# Mutations in a minibinder against precorrin-2 dehydrogenase

Target, precorrin-2 dehydrogenase: MYPIQLNLTHKTVTIVGGGNIAWRKFTKLKDEAGQIKIVSPTFNERFLNETRGTHIQLIQKCYERGDLDDADLIITATNDATVNQQVRDDAAPTQWVNHTGDRTQSDFYNSLDIEHQGMKISISSEGQSIQQTKVYAAKIKAFLATLEEDNDE

Starting binder: GGGWMYNVQEQFQEAANKFAEEFAKKYPDVGYTLDVDLDPEEQLLDASMRLKKGDERFLKEIPFYFESESQAEEFKKEFLKQLNEFVKESLEN

The two are predicted to dock like this:
């Protein structure tokens, strides 16, 4: 995997799915992307209870190929492996896909991110150890706290 | 590498179905849902149970973060334990 930062301010992200997986992806993107479209026949209560900006659209329908037409990034995040695969297969070569059901079919996926006073640190094992990534994050956070103390001289 | 997580999901779905069947026999007048969601990318199995007793609503969420398939039996026992505790706390108090 190639580690990069993406400026999503002028990008459209389409999430296919309305359950817990889709919610976790949405919460990481809600303040990053220029437009977010979420396509699902049903939405969990967290979506319904969330205050949304005008850049966020919940589209209550079953997935269809046309739902990808304006997407730059696509996240397929349903509990239905057939739908997730269909979304992957429908995507154009220029559209980047996070297949949440199969990391090997993803063009991108999230790392664990730490933010400390405007600095962002991303940690990824490329799926080899989720637990070890969390351990590293805890140690790095503890170290960053010591830098604040030193800077207050 | 998330193929084994689907096997784990099947095991938890079976356990959830058996639990729900016994629950419905014990509490025929209580509305419920019991969902098991898999997030293979996070190696997360996220279960939730909802109860409706008259006007009262109860929710239990039980996340399991996996490192390997070998944790399935331990986590399945914990899953059933937490469901039993949740039902008792919600409906028998």
């Amino acid at each position: 995997m190639y580690p990069i930062q993406l400026n999503l301010t002028h990008k459209t992200v389409t999430i296919v799915g309305g359950g817990n997986i889709a919610w976790r992806k949405f919460t990481k993107l809600k303040d990053e992307a220029g437009q977010i479209k979420i396509v699902s026949p049903t939405f969990n209560e967290r979506f319904l209870n969330e205050t949304r900006g005008t850049h966020i659209q919940l589209i209550q329908k079953c997935y269809e190929r046309g739902d990808l037409d304006d997407a730059d990034l696509i996240i397929t995040a349903t509990n239905d492996a057939t739908v997730n695969q269909q979304v992957r297969d429908d995507a154009a070569p220029t559209q980047w896909v996070n297949h949440t059901g199969d990391r090997t079919q993803s063009d991108f996926y999230n790392s664990l991110d730490i933010e400390h006073q405007g600095m962002k640190i991303s940690i990824s094992s490329e799926g080899q150890s989720i637990q070890q990534t969390k351990v590293y994050a805890a140690k790095i956070k503890a170290f960053l706290a010591t830098l604040e103390e030193d800077n207050d001289e | 590498g998330g193929g084994w997580m689907y096997n784990v999901q099947e095991q938890f779905q079976e356990a959830a179905n058996k639990f729900a069947e016994e629950f419905a026999k014990k509490y025929p007048d209580v509305g419920y849902t019991l969902d098991v969601d898999l997030d293979p990318e996070e190696q997360l199995l996220d279960a939730s149970m909802r109860l409706k007793k008259g006007d009262e609503r109860f929710l239990k969420e039980i996340p399991f973060y996996f490192e390997s398939e070998s944790q399935a039996e331990e986590f399945k026992k914990e899953f059933l334990k937490q469901l039993n505790e949740f039902v008792k706390e919600s409906l028998e108090n």

All structures and binding outcomes described here were computed, and none was measured.

1. With Glu61 to Tyr in the binder's third strand, predicted binding was reduced. Neither this variant nor the starting design could be placed reliably on the target, so no contact explained the loss. The start remained the current lead.

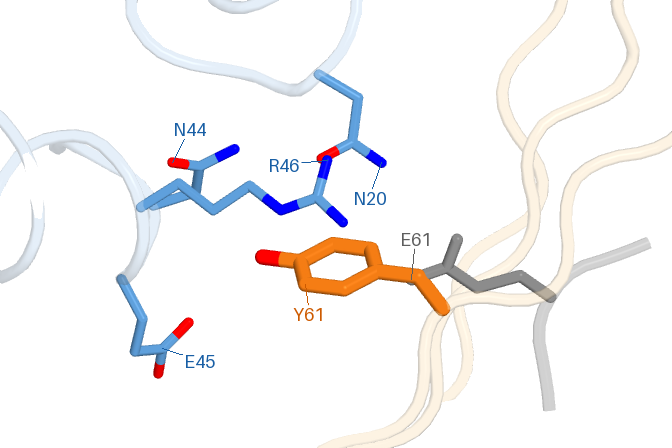
Glu61 to Tyr, with the old side chain gray, the new one orange, and target Asn20, Asn44, Glu45 and Arg46 blue. The close-ups each come from a single predicted structure, whose polar contacts are dashed; the text counts only contacts that most of the models share.

2. Next came Pro40 to Leu, in the loop between the binder's first two strands. Predicted affinity worsened. Removing proline may have loosened the loop, but the binding mode was still too uncertain to tell.

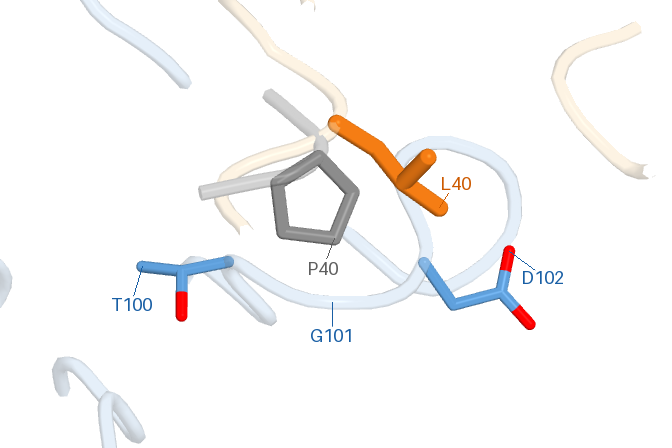
Pro40 to Leu, with target Thr100, Gly101 and Asp102.

3. Glu41 to Lys, in the same loop, seemed to hurt modelled binding. Reversing the charge left the binder without a settled position, and there were no trustworthy contacts to compare.

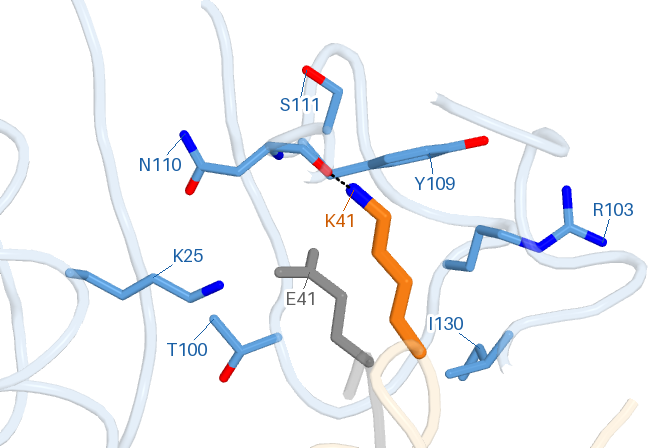
Glu41 to Lys, with target Lys25, Thr100, Arg103 and Tyr109.

4. The variant combining Pro40 to Thr in the loop with Leu44 to Gln in the second strand gave a predicted loss in affinity. Its placement was also unresolved, and neither mutation could be blamed separately.

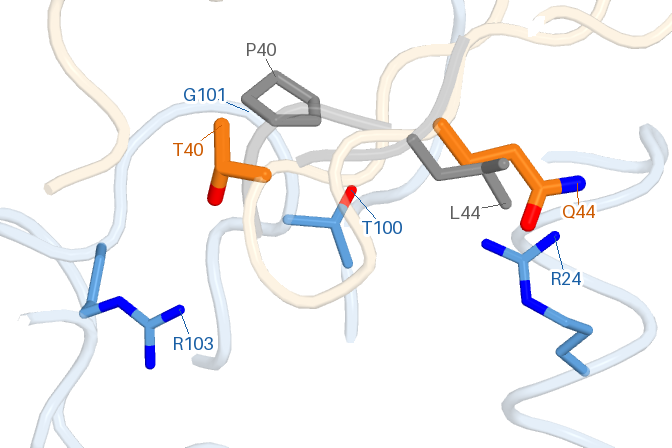
Pro40 to Thr and Leu44 to Gln, with target Arg24, Thr100, Gly101 and Arg103.

5. With Asp39 to Gln in the first strand, binding was predicted to weaken. The mutation removed a negative charge, but the complex remained too poorly defined to say what that charge had done.

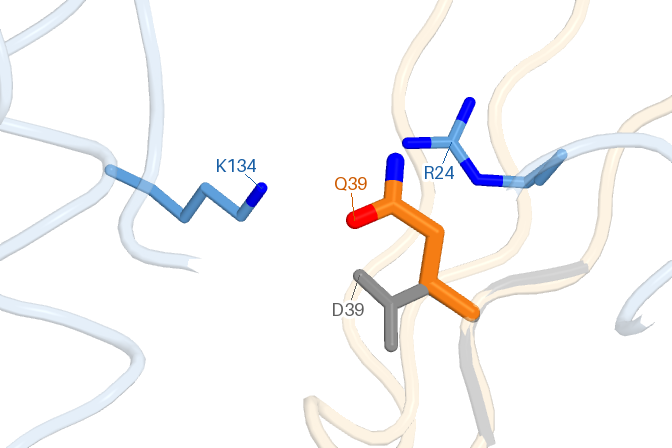
Asp39 to Gln, with the old binder laid onto the new pose and target Arg24 and Lys134 shown.

6. Glu41 to Gln followed, back in the loop. Predicted affinity improved greatly, and this variant became the current lead. The binder now took up a well-defined position. Its Gln41 hydrogen-bonded to target Asn98 and Ser106 and to the backbone of His99, and lay against Thr100, Arg103 and Tyr109. It also made a main-chain hydrogen bond with the backbone of target Thr100, and a backbone-mediated one with Arg103. An amide can donate hydrogen bonds as well as accept them, which probably suited this polar site better than a carboxylate of nearly the same shape.

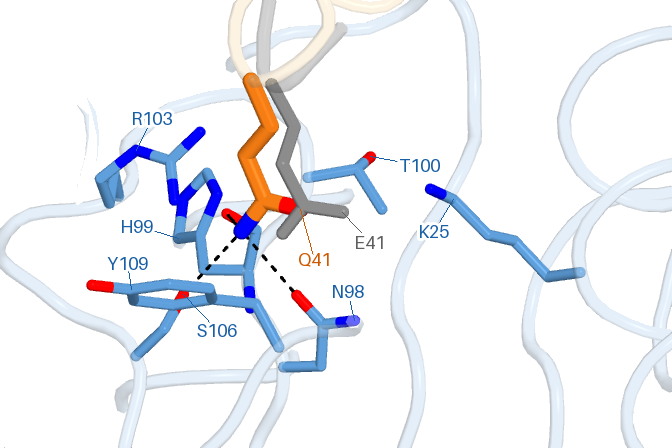
Glu41 to Gln, with target Asn98, His99, Thr100, Arg103, Ser106 and Tyr109.

7. Asp39 to Phe appeared to hurt predicted binding badly. In the current lead, the aspartate rested against target Ile21 and formed a salt bridge with Lys25. With phenylalanine, the binder no longer docked convincingly. The lost charge, the bulky ring or both could have been responsible.

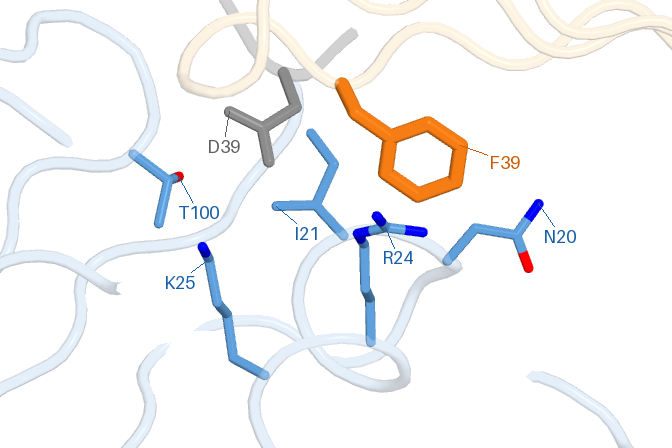
Asp39 to Phe, with target Ile21, Arg24, Lys25 and Thr100.

8. The loop variant Glu42 to Tyr showed a large loss in computed affinity. The glutamate had also paired with target Lys25, and replacing it left no dependable binding mode. An acid presumably suited this basic neighbourhood better than a large, neutral ring.

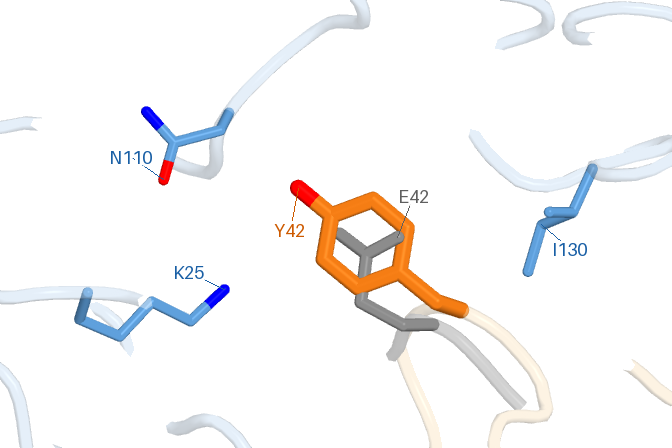
Glu42 to Tyr, with target Lys25, Asn110 and Ile130.

9. With Gln9 to Leu in the first helix, predicted binding was enhanced, and the mutation joined Gln41 in the current lead. Glutamine had only grazed target Asn79, whereas leucine packed against it, perhaps because the branched side chain fitted more snugly. Binder Asp37 shifted its packing from target Ile21 and Asn79 to Gly19. Binder Glu42 lost its salt bridge to target Lys25, suggesting that this particular pairing was dispensable.

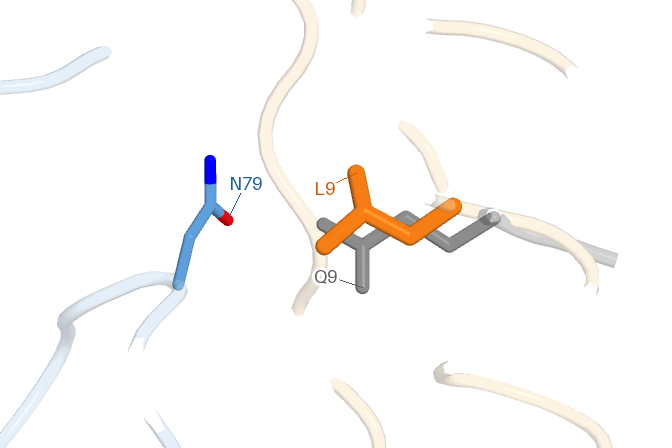
Gln9 to Leu, with target Asn79.

10. Glu61 to Tyr was tried again, now on the current lead. Predicted affinity fell. The glutamate had formed salt bridges with target Arg24 and Arg46, while tyrosine merely lay against Arg46. Packing by the ring apparently could not replace a negative charge beside these arginines.

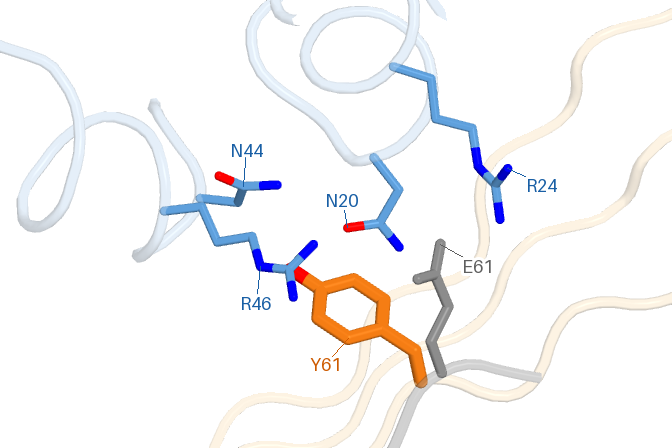
Glu61 to Tyr, with target Asn20, Arg24, Asn44 and Arg46.

11. Asp39 to Ala together with Leu44 to Tyr seemed to weaken modelled binding. Alanine kept the contact with target Ile21 but gave up the salt bridge to Lys25, while tyrosine covered target Ile21 and Arg24 as leucine had. Binder Asp46 lost its bonds to target Asn20 and Arg24, and binder Asp37 lost its hydrogen bond to target Asn79. New contacts, including salt bridges from binder Glu42 to target Arg24 and Lys25, apparently did not compensate. The effects of the two mutations could not be separated.

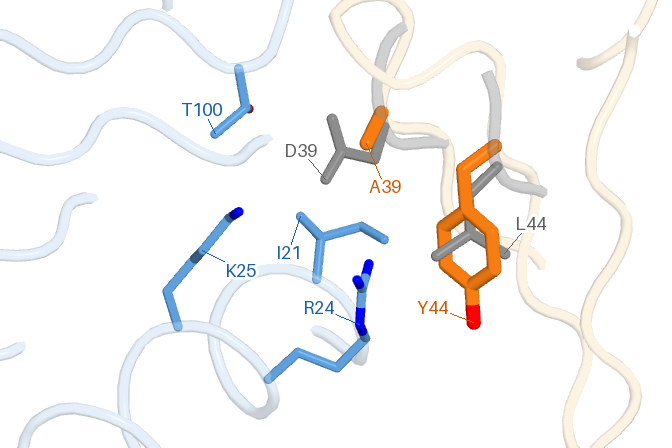
Asp39 to Ala and Leu44 to Tyr, with target Ile21, Arg24, Lys25 and Thr100.

12. The variant carrying Leu38 to Val and Asp39 to Glu, both in the first strand, gave a predicted gain in affinity and became the current lead. Valine preserved leucine's backbone hydrogen bond to target Asn79. Glutamate kept the packing against target Ile21 and the salt bridge to Lys25, and also reached Thr100. Binder Asp37 regained its packing against target Asn79, while binder Gln41 lost contact with target Tyr109. The longer acid may have helped, but neither mutation was tested alone.

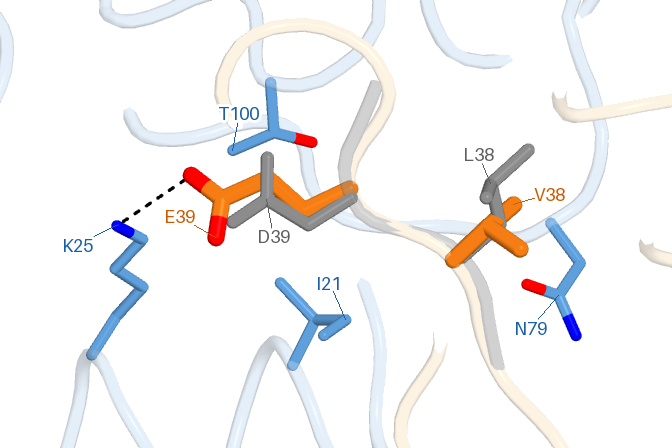
Leu38 to Val and Asp39 to Glu, with target Ile21, Lys25, Asn79 and Thr100.

13. With Gln41 to Arg, predicted binding was sharply reduced. Glutamine had tied the loop to target Asn98, Thr100, Arg103 and Ser106, and with arginine the binder had no reliable placement. A longer, positively charged side chain probably fitted poorly beside target Arg103, consistent with the earlier result for lysine.

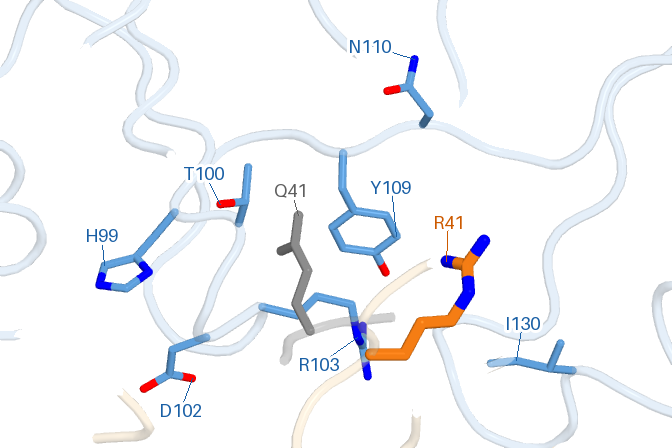
Gln41 to Arg, with target His99, Thr100, Asp102, Arg103 and Tyr109.

14. Leu44 to Val was then paired with Glu61 to Arg. Computed affinity dropped steeply. Leucine had lain across target Ile21 and Arg24, but the shorter valine made no consistent contact. Arginine at position 61 forfeited the salt bridges to target Arg24 and Arg46 and set its own positive charge against Arg24. Binder Arg50 also came close to target Arg46. Lost packing and charge repulsion were both plausible causes, in unknown proportions.

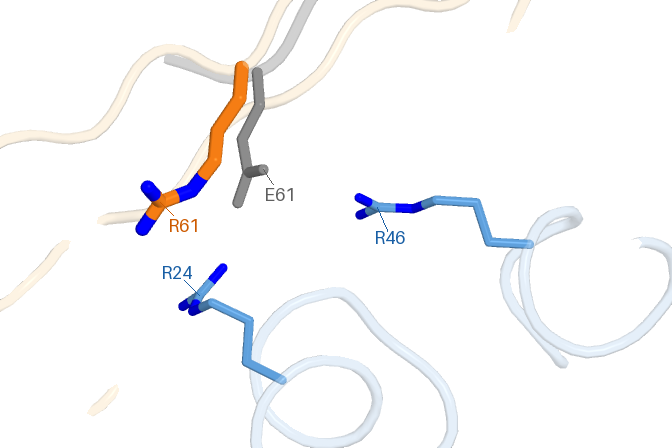
Glu61 to Arg, with target Arg24 and Arg46.

15. Asp46 to Asn in the second strand, combined with Glu67 to Asp in a loop, appeared to damage predicted binding severely. Asp46 had formed a salt bridge with target Arg24 and held Asn20 through packing and a backbone hydrogen bond, whereas asparagine only brushed Arg24. Binder Asp37 and Glu39 now paired with that arginine, and Asp37 let go of target Gly19 and its hydrogen bonds to Asn20. Position 67 went from a glancing contact with target Gln131 to packing against it. Neutralizing Asp46 looked the likelier cause, though no variant isolated it.

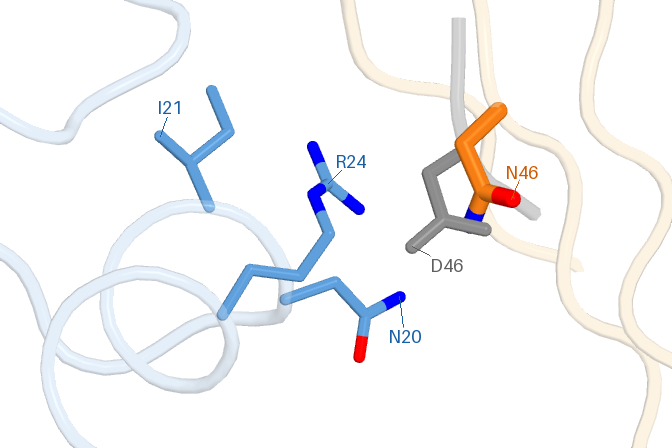
Asp46 to Asn, with target Asn20, Ile21 and Arg24.

16. The variant Glu39 to Leu showed a large predicted loss in affinity. Leucine still touched target Ile21, Lys25 and Thr100, but could not form the salt bridge with the lysine. Binder Glu42 also lost a salt bridge to target Arg103, and binder Leu44 came away from target Ile21. Together with the other substitutions at position 39, this suggested that packing was not enough without the negative charge.

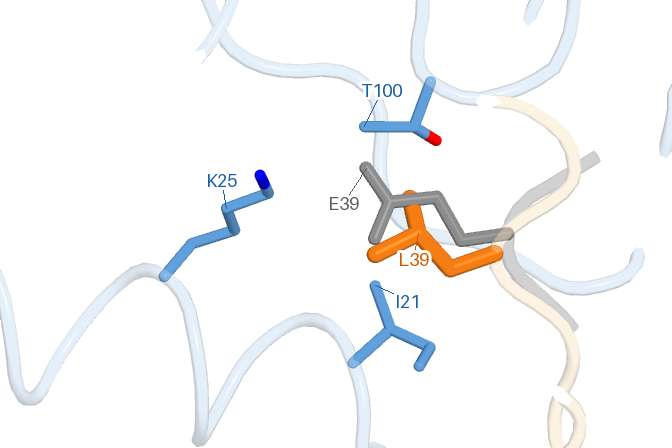
Glu39 to Leu, with target Ile21, Lys25 and Thr100.

The best design overall was variant 12, carrying Gln9 to Leu, Leu38 to Val, Asp39 to Glu and Glu41 to Gln. Its interface was modelled with confidence, and it was predicted to bind far better than the start.

Final binder: GGGWMYNVLEQFQEAANKFAEEFAKKYPDVGYTLDVDVEPQEQLLDASMRLKKGDERFLKEIPFYFESESQAEEFKKEFLKQLNEFVKESLEN

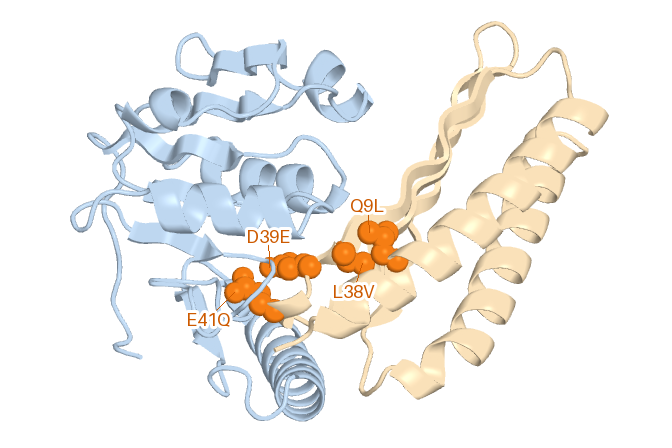
The whole final complex, with the target pale blue, the binder pale orange and the side chains that differ from the start as orange spheres.

Above all, the predictions favored glutamine at binder position 41, where a neutral amide could hydrogen-bond to target Asn98 and Ser106. They also favored acids facing the target's basic residues: Glu39 against Lys25, Glu42 against Arg103, Asp46 against Arg24, and Glu61 against Arg24 and Arg46. Leucine was preferred to glutamine at position 9, beside target Asn79, which the binder's first strand also held through hydrogen bonds at positions 36 to 38. Binder Leu44 supplied nonpolar packing against target Ile21 and Arg24, although its replacements were only tested alongside other mutations.

The predictions disfavored a charged side chain at position 41, whether glutamate, lysine or arginine. Replacing Pro40 also fared poorly, though only in designs whose placement was uncertain. The most consistent thing to avoid was removing the negative charge at position 39, 42, 46 or 61: every variant that did so was predicted to bind worse, even when the new side chain still packed against the target.